Mutating a minibinder against a bacterial glycosyltransferase

The target is a bacterial glycosyltransferase family 4 protein, possibly just one domain of it.

Target sequence: MKIAIVQDWLTELGGAEKVFMQIHQLYPDADIFTLVYHKNVLDELGISESKVTASFIQKLPFAKKKYRNYLPLFSLAIETFDLSSYDLVIVRLQTNLDILV

Starting binder: SLLEILMTISAILKEEDAKEVVGITYNSFAKMVDPDDTTNLILAVLKEPDGTIVEILLEDEKTGKSVYSKAIFDKDGNLISFTLIN

A model of the two together, with the target as the first chain:
Amino acid sequence: MKIAIVQDWLTELGGAEKVFMQIHQLYPDADIFTLVYHKNVLDELGISESKVTASFIQKLPFAKKKYRNYLPLFSLAIETFDLSSYDLVIVRLQTNLDILV
Amino acid sequence: SLLEILMTISAILKEEDAKEVVGITYNSFAKMVDPDDTTNLILAVLKEPDGTIVEILLEDEKTGKSVYSKAIFDKDGNLISFTLIN
Repeated sequence: MKIAIVQDWLTELGGAEKVFMQIHQLYPDADIFTLVYHKNVLDELGISESKVTASFIQKLPFAKKKYRNYLPLFSLAIETFDLSSYDLVIVRLQTNLDILV
Repeated sequence: SLLEILMTISAILKEEDAKEVVGITYNSFAKMVDPDDTTNLILAVLKEPDGTIVEILLEDEKTGKSVYSKAIFDKDGNLISFTLIN
């Protein structure tokens, strides 16, 4: 079974990254796709950069510290990931959707 | 609503394969993404030879409230099972 985990960002060790850690612990061999990451966050999580595919946002000016400035590009960036080879794809993202809708 | 999202996924699966479901689902939610929001969305898409399983969990970190749904689609994209747990 080929597994991918898609996480919106891996730029700090907060609540969202704790949820990602729980998913990764279930599937430690999964390939990881993210919009932008910091190397030090991957090191704290014990994740090799070789398992991580970042989006084009990673290469933009000040992306690692000011990735919120690129919010209008997030959906485009996620769509560039080629997830076609995976049997299981798990996406975790931050949203403002009302959970009772 | 979660049901509306799952019905959109069903329509996509009837026309496309499951790999596009992830992209379109994220497009629907990414326009509402705010890095400061407290709601986690977890979407799981499992592609099997005879169908597709889609799970969505919404979890509000501040309140601890969550909504879980699971949809099972056959190989033709028809919804054959749906579960919703608040």

All structures here are predicted, and the binding outcomes are computed from them rather than measured.

1. The mutation p.Lys19Glu reverses a charge in the binder's second helix, where the lysine rests against target Ser84. When it is applied, binding should persist essentially unchanged. Glu19 makes no lasting contact, which suggests that the Ser84 contact contributes little. The starting design remains the incumbent, the best design so far.

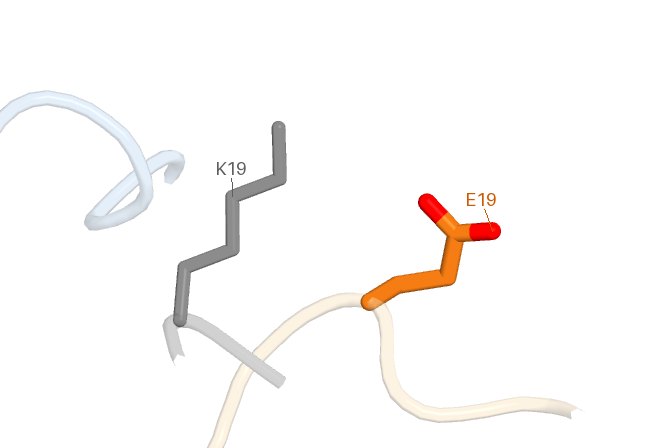
Binder p.Lys19Glu with the designs overlaid and no target residue near enough to draw; close-ups show the old side chain in gray, the new in orange and target residues in blue. Each close-up shows one of several predicted models, with close polar atoms joined by dashes; the text counts only contacts that most of the models share.

2. Binder Asp37, in a loop, has a backbone hydrogen bond with target Gln94, lies against Thr95 and Asn96, and hydrogen-bonds to the Asn96 backbone. The p.Asp37Glu change makes little difference to predicted affinity and is not kept. The longer glutamate preserves everything except the bond to Asn96, so that bond is probably dispensable.

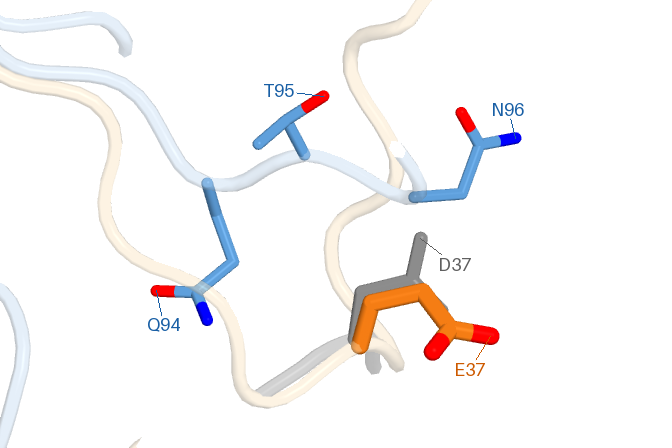
Binder p.Asp37Glu beside target Gln94, Thr95 and Asn96.

3. This variant is p.Glu4Asn/p.Asn40Asp. Binder Glu4, in the first helix, has no regular partner, while Asn40, on the first strand, hydrogen-bonds to target Arg92. With both mutations, the binder appears in the model to bind about as tightly, and the incumbent stays. Asn4 finds no partner either, Asp40 forms a salt bridge with Arg92, and binder Lys19 leaves Ser84. A salt bridge replacing a hydrogen bond may bring little net gain, since charged groups must shed water to pair.

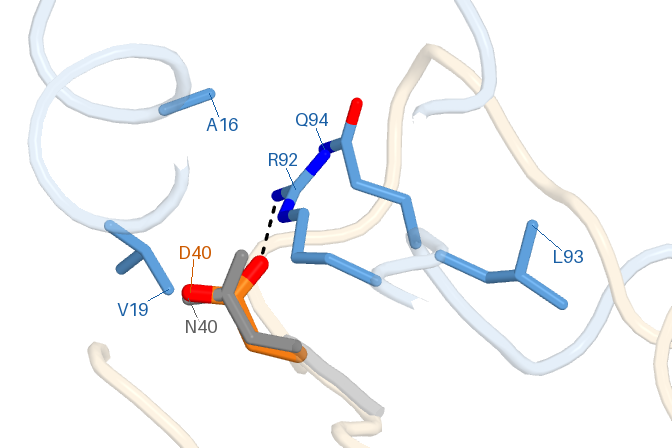
Binder p.Asn40Asp with target Ala16, Val19, Arg92, Leu93 and Gln94.

4. The mutation p.Thr39Val swaps a hydroxyl for a methyl on the binder's first strand, where the threonine pairs backbone to backbone with target Thr95 and packs against it. When it is applied, the interface should hold at much the same strength, so it is not adopted. Val39 keeps both interactions, as one might expect of another beta-branched residue suited to strands. Elsewhere, binder Lys65 reaches target Leu100 and binder Ile42 loses target Val19.

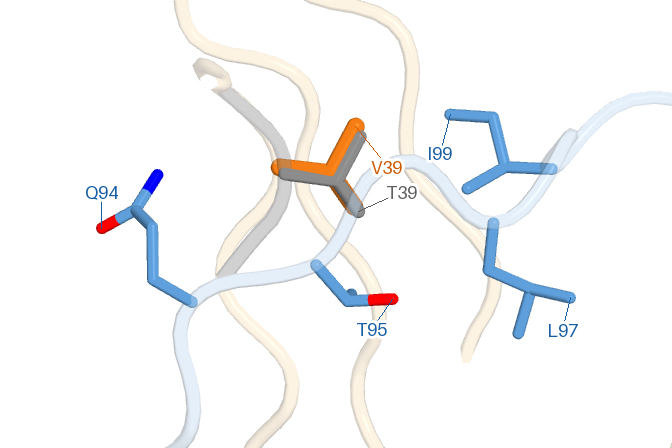
Binder p.Thr39Val with target Gln94, Thr95, Leu97 and Ile99.

5. Binder Ala18 lies in the second helix and makes no lasting contact with the target. The p.Ala18Gly change sharply decreases predicted affinity and is discarded. The variant has no reliably modelled binding position, and no lost side-chain contact explains this. Glycine makes a backbone more flexible, so it may destabilize the helix and with it the binder's shape.

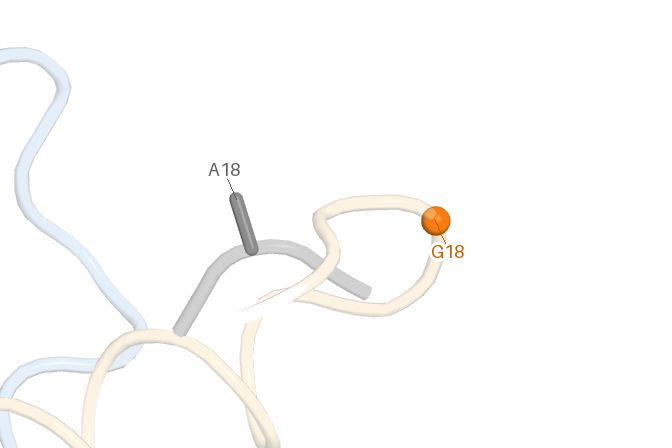
Binder p.Ala18Gly with the designs overlaid and no target residue near enough to draw.

6. The pair p.Ala44Val/p.Val67Phe enlarges two hydrophobic side chains. Binder Ala44, on the first strand, only grazes target Leu88, Val89 and Ile90; Val67, on the third, sits against target Leu100. With these mutations, the binder is predicted to bind far less tightly, and the incumbent stands. No convincing complex emerges. Extra bulk could crowd the interface or the binder's own core, but we cannot tell which mutation is responsible.

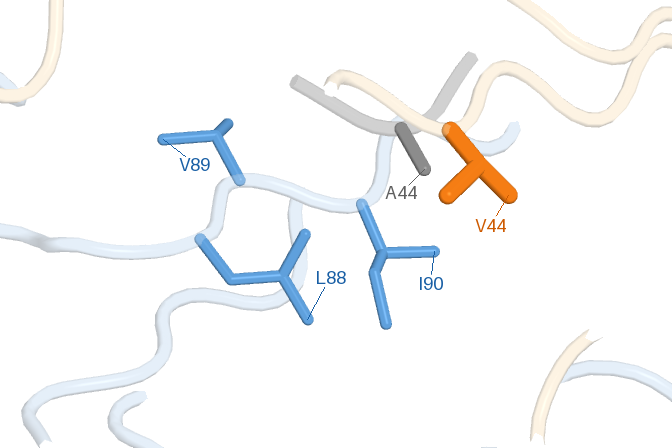
Binder p.Ala44Val beside target Leu88, Val89 and Ile90.

7. In p.Glu4Asn/p.Thr25Ala, the altered residues lie in the binder's first and second helices, and neither has a regular target partner beforehand. When the pair is applied, binding should strengthen greatly, and this variant becomes the incumbent. Asn4 only brushes target Ser75 and Ala25 makes no lasting contact, but the binder shifts on the target. Its first helix engages, with Leu2 on target Leu97, Thr8 on Glu79 and Ile9 on Ile78. In its second helix, Lys19 leaves Ser84, Val22 leaves Leu83 and Tyr26 leaves Ile78. The gain probably comes from this rearrangement. Asn4 brought no benefit in variant 3, hinting that Ala25 or the combination matters, but neither mutation is tested alone.

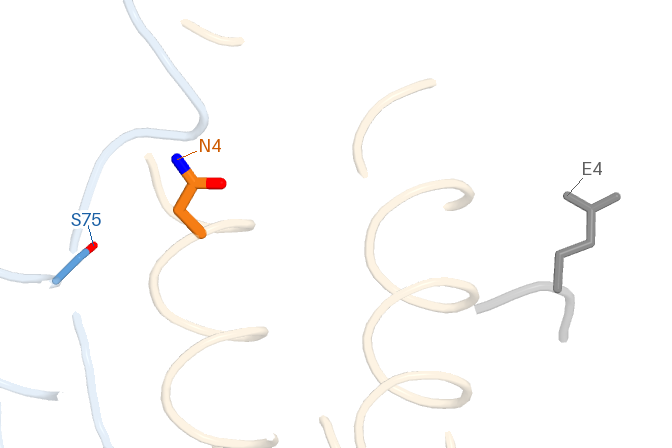
Binder p.Glu4Asn near target Ser75, with the designs overlaid.

8. Now p.Asn40Asp is tried alone on the new incumbent, whose Asn40 hydrogen-bonds to target Arg92 and Gln94 and lies against Arg92. The change leaves predicted affinity about where it was and is not retained. Asp40 forms a salt bridge with Arg92 while keeping the packing and the Gln94 bond, and binder Thr8 picks up target Ile78. The neutral amide seems to serve these polar neighbours as well as the acid does.

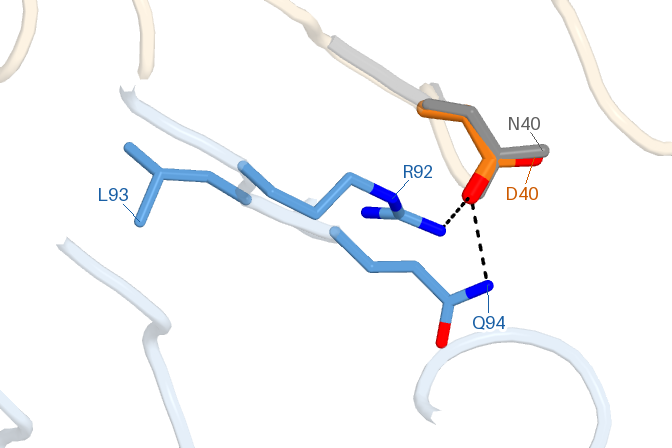
Binder p.Asn40Asp with target Arg92, Leu93 and Gln94.

9. The variant p.Ser1Asp/p.Pro35Ser alters two binder loop positions. Ser1 skims target Leu97 and Asp98, and Pro35 rests on Leu97. With both mutations, the modelled binder appears to hold on about as tightly, and neither is carried forward. Asp1 lies loosely by target Leu100, and binder Thr8 gains target Ile78. Ser35 stays against Leu97 and adds backbone hydrogen bonds with Leu97 and Asp98. Unlike proline, serine has a backbone NH to donate, but the greater loop flexibility may offset that advantage.

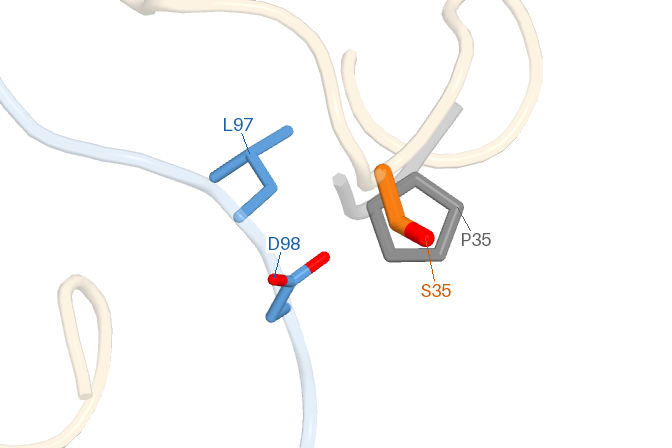
Binder p.Pro35Ser beside target Leu97 and Asp98.

10. The mutation p.Leu43Phe puts an aromatic ring on the binder's first strand, where the leucine both pairs with the backbone of target Val91 and packs against it. When it is applied, binding should stay roughly level, leaving the incumbent in place. Phe43 keeps the backbone pairing but not the packing. Binder Leu2 gains a backbone bond with target Asn96, Val33 meets Leu97 and Ala44 meets Ile90, while Ile9 loses Ile78. The pairing probably matters more than the exact hydrophobic side chain.

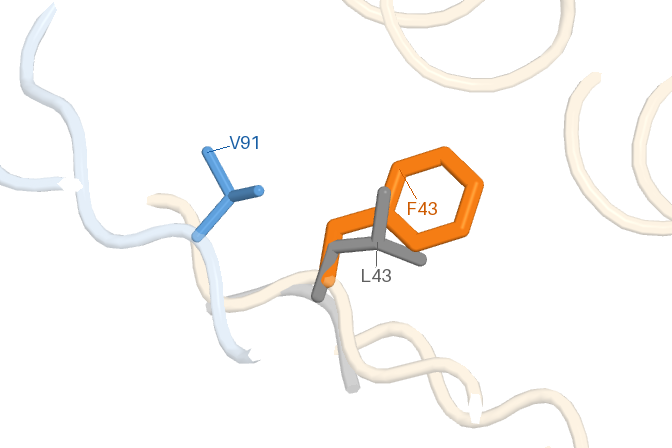
Binder p.Leu43Phe beside target Val91.

11. Binder Thr8, in the first helix, lies against target Glu79. The p.Thr8Lys change does not appreciably alter expected affinity and is set aside. Lys8 packs against Ser75 and Glu79 and makes a salt bridge with the latter. The charges are complementary, but desolvating and ordering a flexible lysine may cost as much as the bridge returns.

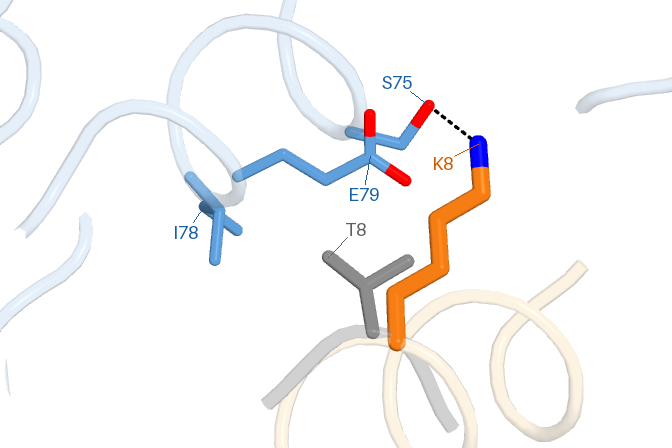
Binder p.Thr8Lys with target Ser75, Ile78 and Glu79.

12. The mutation p.Ile12Pro falls in the loop after the binder's first helix, where the isoleucine sits against target Ile78, Glu79 and Leu83. With it, the binder is predicted to bind more tightly, and the variant becomes the incumbent. Pro12 has no lasting target contact, but the first helix changes partners. Binder Leu2 moves from target Leu97 to Leu100, adding a backbone hydrogen bond there, and Ile9 trades Ile78 and Val91 for Val89. Proline restricts the backbone and may seat the helix more favorably, outweighing the loss of the isoleucine's contacts.

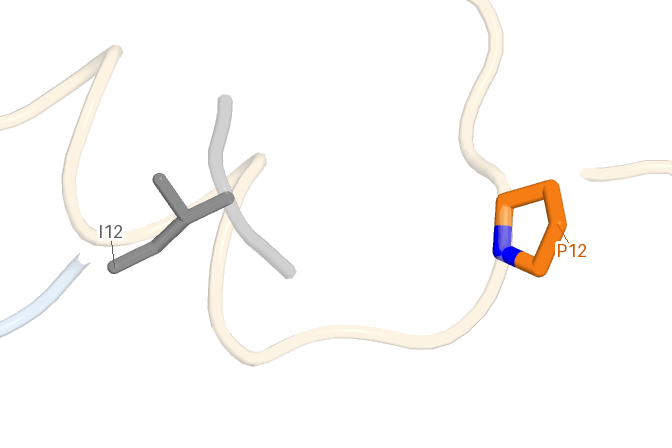
Binder p.Ile12Pro with the designs overlaid and no target residue near enough to draw.

13. Next comes p.Tyr26Val/p.Glu59Lys. Binder Tyr26, in the second helix, now lies against target Leu97, Leu100 and Val101; Glu59, on the second strand, has no regular partner. When both are applied, binding should remain much as it is, and the incumbent is unchanged. Val26 only grazes Leu97 and Val101, and Lys59 finds no partner. Binder Ser1 loses Val101, and Asn40 loses its bond to Gln94. The aromatic ring appears nonessential, at least with a smaller hydrophobic residue in its place.

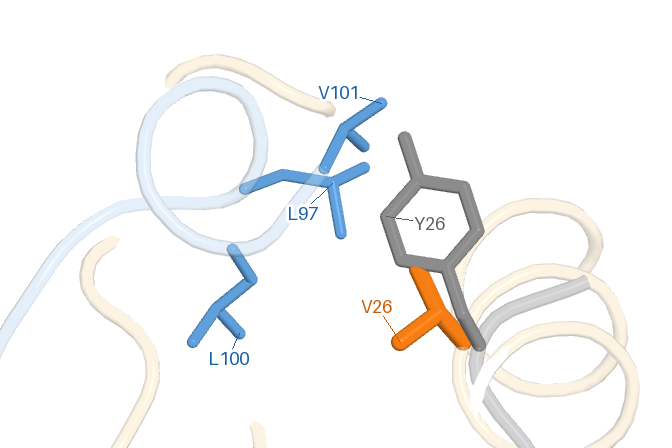
Binder p.Tyr26Val with target Leu97, Leu100 and Val101.

14. In p.Asn40Gln/p.Leu58Met, binder Asn40 starts out hydrogen-bonded to target Arg92 and Gln94, and Leu58, on the second strand, just reaches target Leu100. The double change leaves computed affinity about the same and is not kept. Gln40 retains the Arg92 bond, gives up Gln94 and packs against target Val19 and Arg92. Met58 stays marginal to Leu100, while binder Ile42 gains Arg92. Position 40 seems to accept polar side chains of differing length that can still engage the arginine.

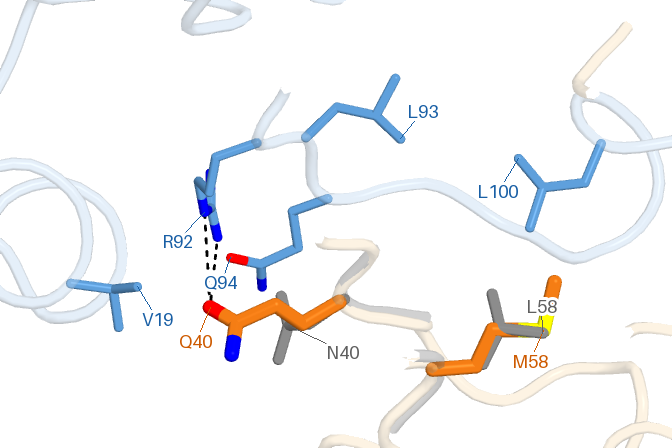
Binder p.Asn40Gln/p.Leu58Met with target Val19, Arg92, Leu93, Gln94 and Leu100.

15. The variant p.Leu2Ala/p.Tyr26Asp alters both binder helices. Leu2 packs against target Leu100 and shares a backbone hydrogen bond with it, while Tyr26 covers Leu97, Leu100 and Val101. With these mutations, the binder is expected to bind far less tightly, and they are dropped. The prediction settles on no dependable binding position. Alanine offers less nonpolar surface, and aspartate would put a charge against hydrophobic residues. The tolerance of Val26 in variant 13 fits this reading, but either mutation, or both, could cause the loss.

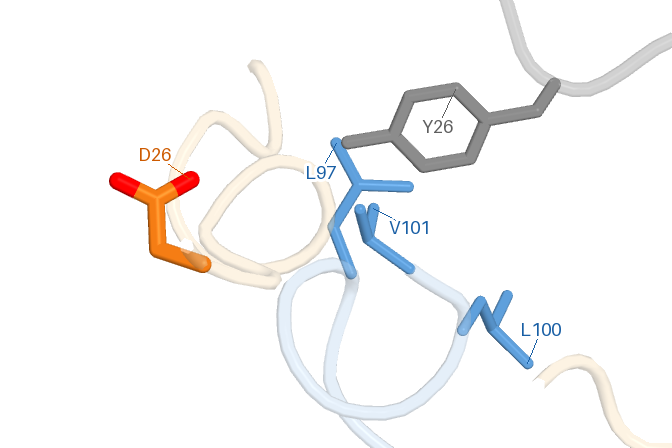
Binder p.Tyr26Asp with target Leu97, Leu100 and Val101, with the designs overlaid.

16. The mutation p.Asn40Asp returns, now with Pro12 present and binder Asn40 hydrogen-bonded to target Arg92 and Gln94. When it is applied, binding should be about as strong as before, so Asn40 stays. Asp40 again packs against Arg92, forms a salt bridge with it and bonds to Gln94. Binder Leu2 moves its backbone bond from Leu100 to Ile99, and Thr39 settles against Thr95 and Asn96, while Ser1 loses Val101 and Lys47 stops packing on Asp87. Once more, the salt bridge seems to offer no net advantage.

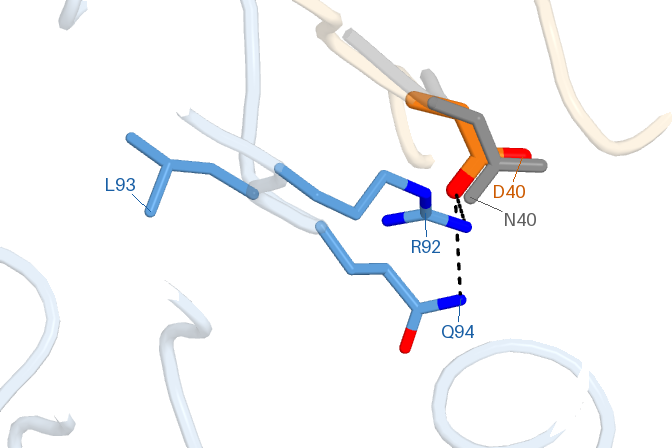
Binder p.Asn40Asp beside target Arg92, Leu93 and Gln94.

17. Binder Glu55, on the second strand, makes no lasting target contact. Shortening it by p.Glu55Asp has little effect on predicted affinity, and the incumbent holds. Asp55 also lacks a partner, while binder Thr39 gains packing on Thr95 and Ser1 loses Val101. A conservative swap outside the interface plausibly changes little that the target encounters.

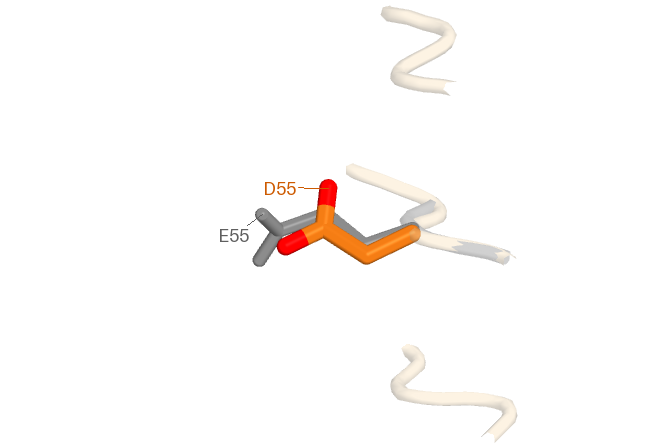
Binder p.Glu55Asp, with no target residue near enough to draw.

The best design overall is variant 12, carrying p.Glu4Asn/p.Ile12Pro/p.Thr25Ala. Its interface is modelled with confidence, and it is predicted to bind far better than the starting design.

Final binder: SLLNILMTISAPLKEEDAKEVVGIAYNSFAKMVDPDDTTNLILAVLKEPDGTIVEILLEDEKTGKSVYSKAIFDKDGNLISFTLIN

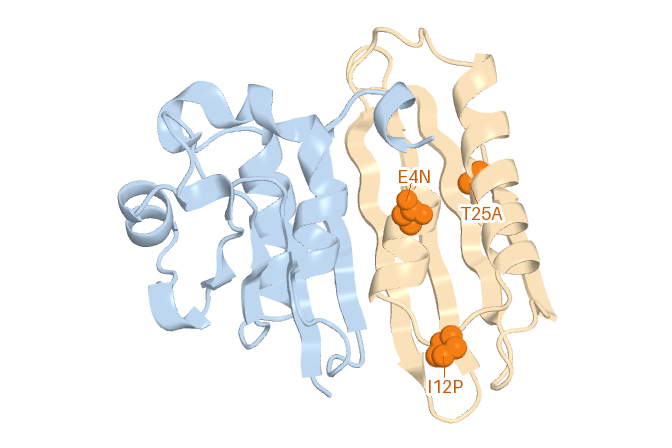
The final complex, with the target in pale blue, the binder in pale orange and side chains that differ from the start as orange spheres.

The predictions favor a binder that pairs a strand with the target's backbone: binder Thr39 with target Thr95, Leu41 with Leu93, Leu43 with Val91, Val45 with Val89 and Lys47 with Asp87. Side chains suited to strands fit here, including Val at 39 and Phe at 43, with hydrophobic Leu41 and Leu46 resting on target Leu93 and Leu88. Binder position 40 suits a polar partner for Arg92, whether Asn, Asp or Gln, and binder Thr38 and Glu61 join Asn40 in meeting Gln94.

Beside the strand, the models favor nonpolar cover for two target surfaces. Binder Ile5 meets Ser75 and Ile78 and Ile9 meets Leu83 and Val89, with Thr or Lys at position 8 facing Glu79. Binder Leu2, Tyr26 and Phe29 together cover Leu97, Leu100 and Val101. The predicted gains accompany Asn4 with Ala25, and then Pro12, which seem to act by repositioning the binder, whereas added salt bridges bring no clear benefit. The predictions argue against glycine at binder position 18, against enlarging positions 44 and 67 together, and against shrinking Leu2 while placing an acid at position 26.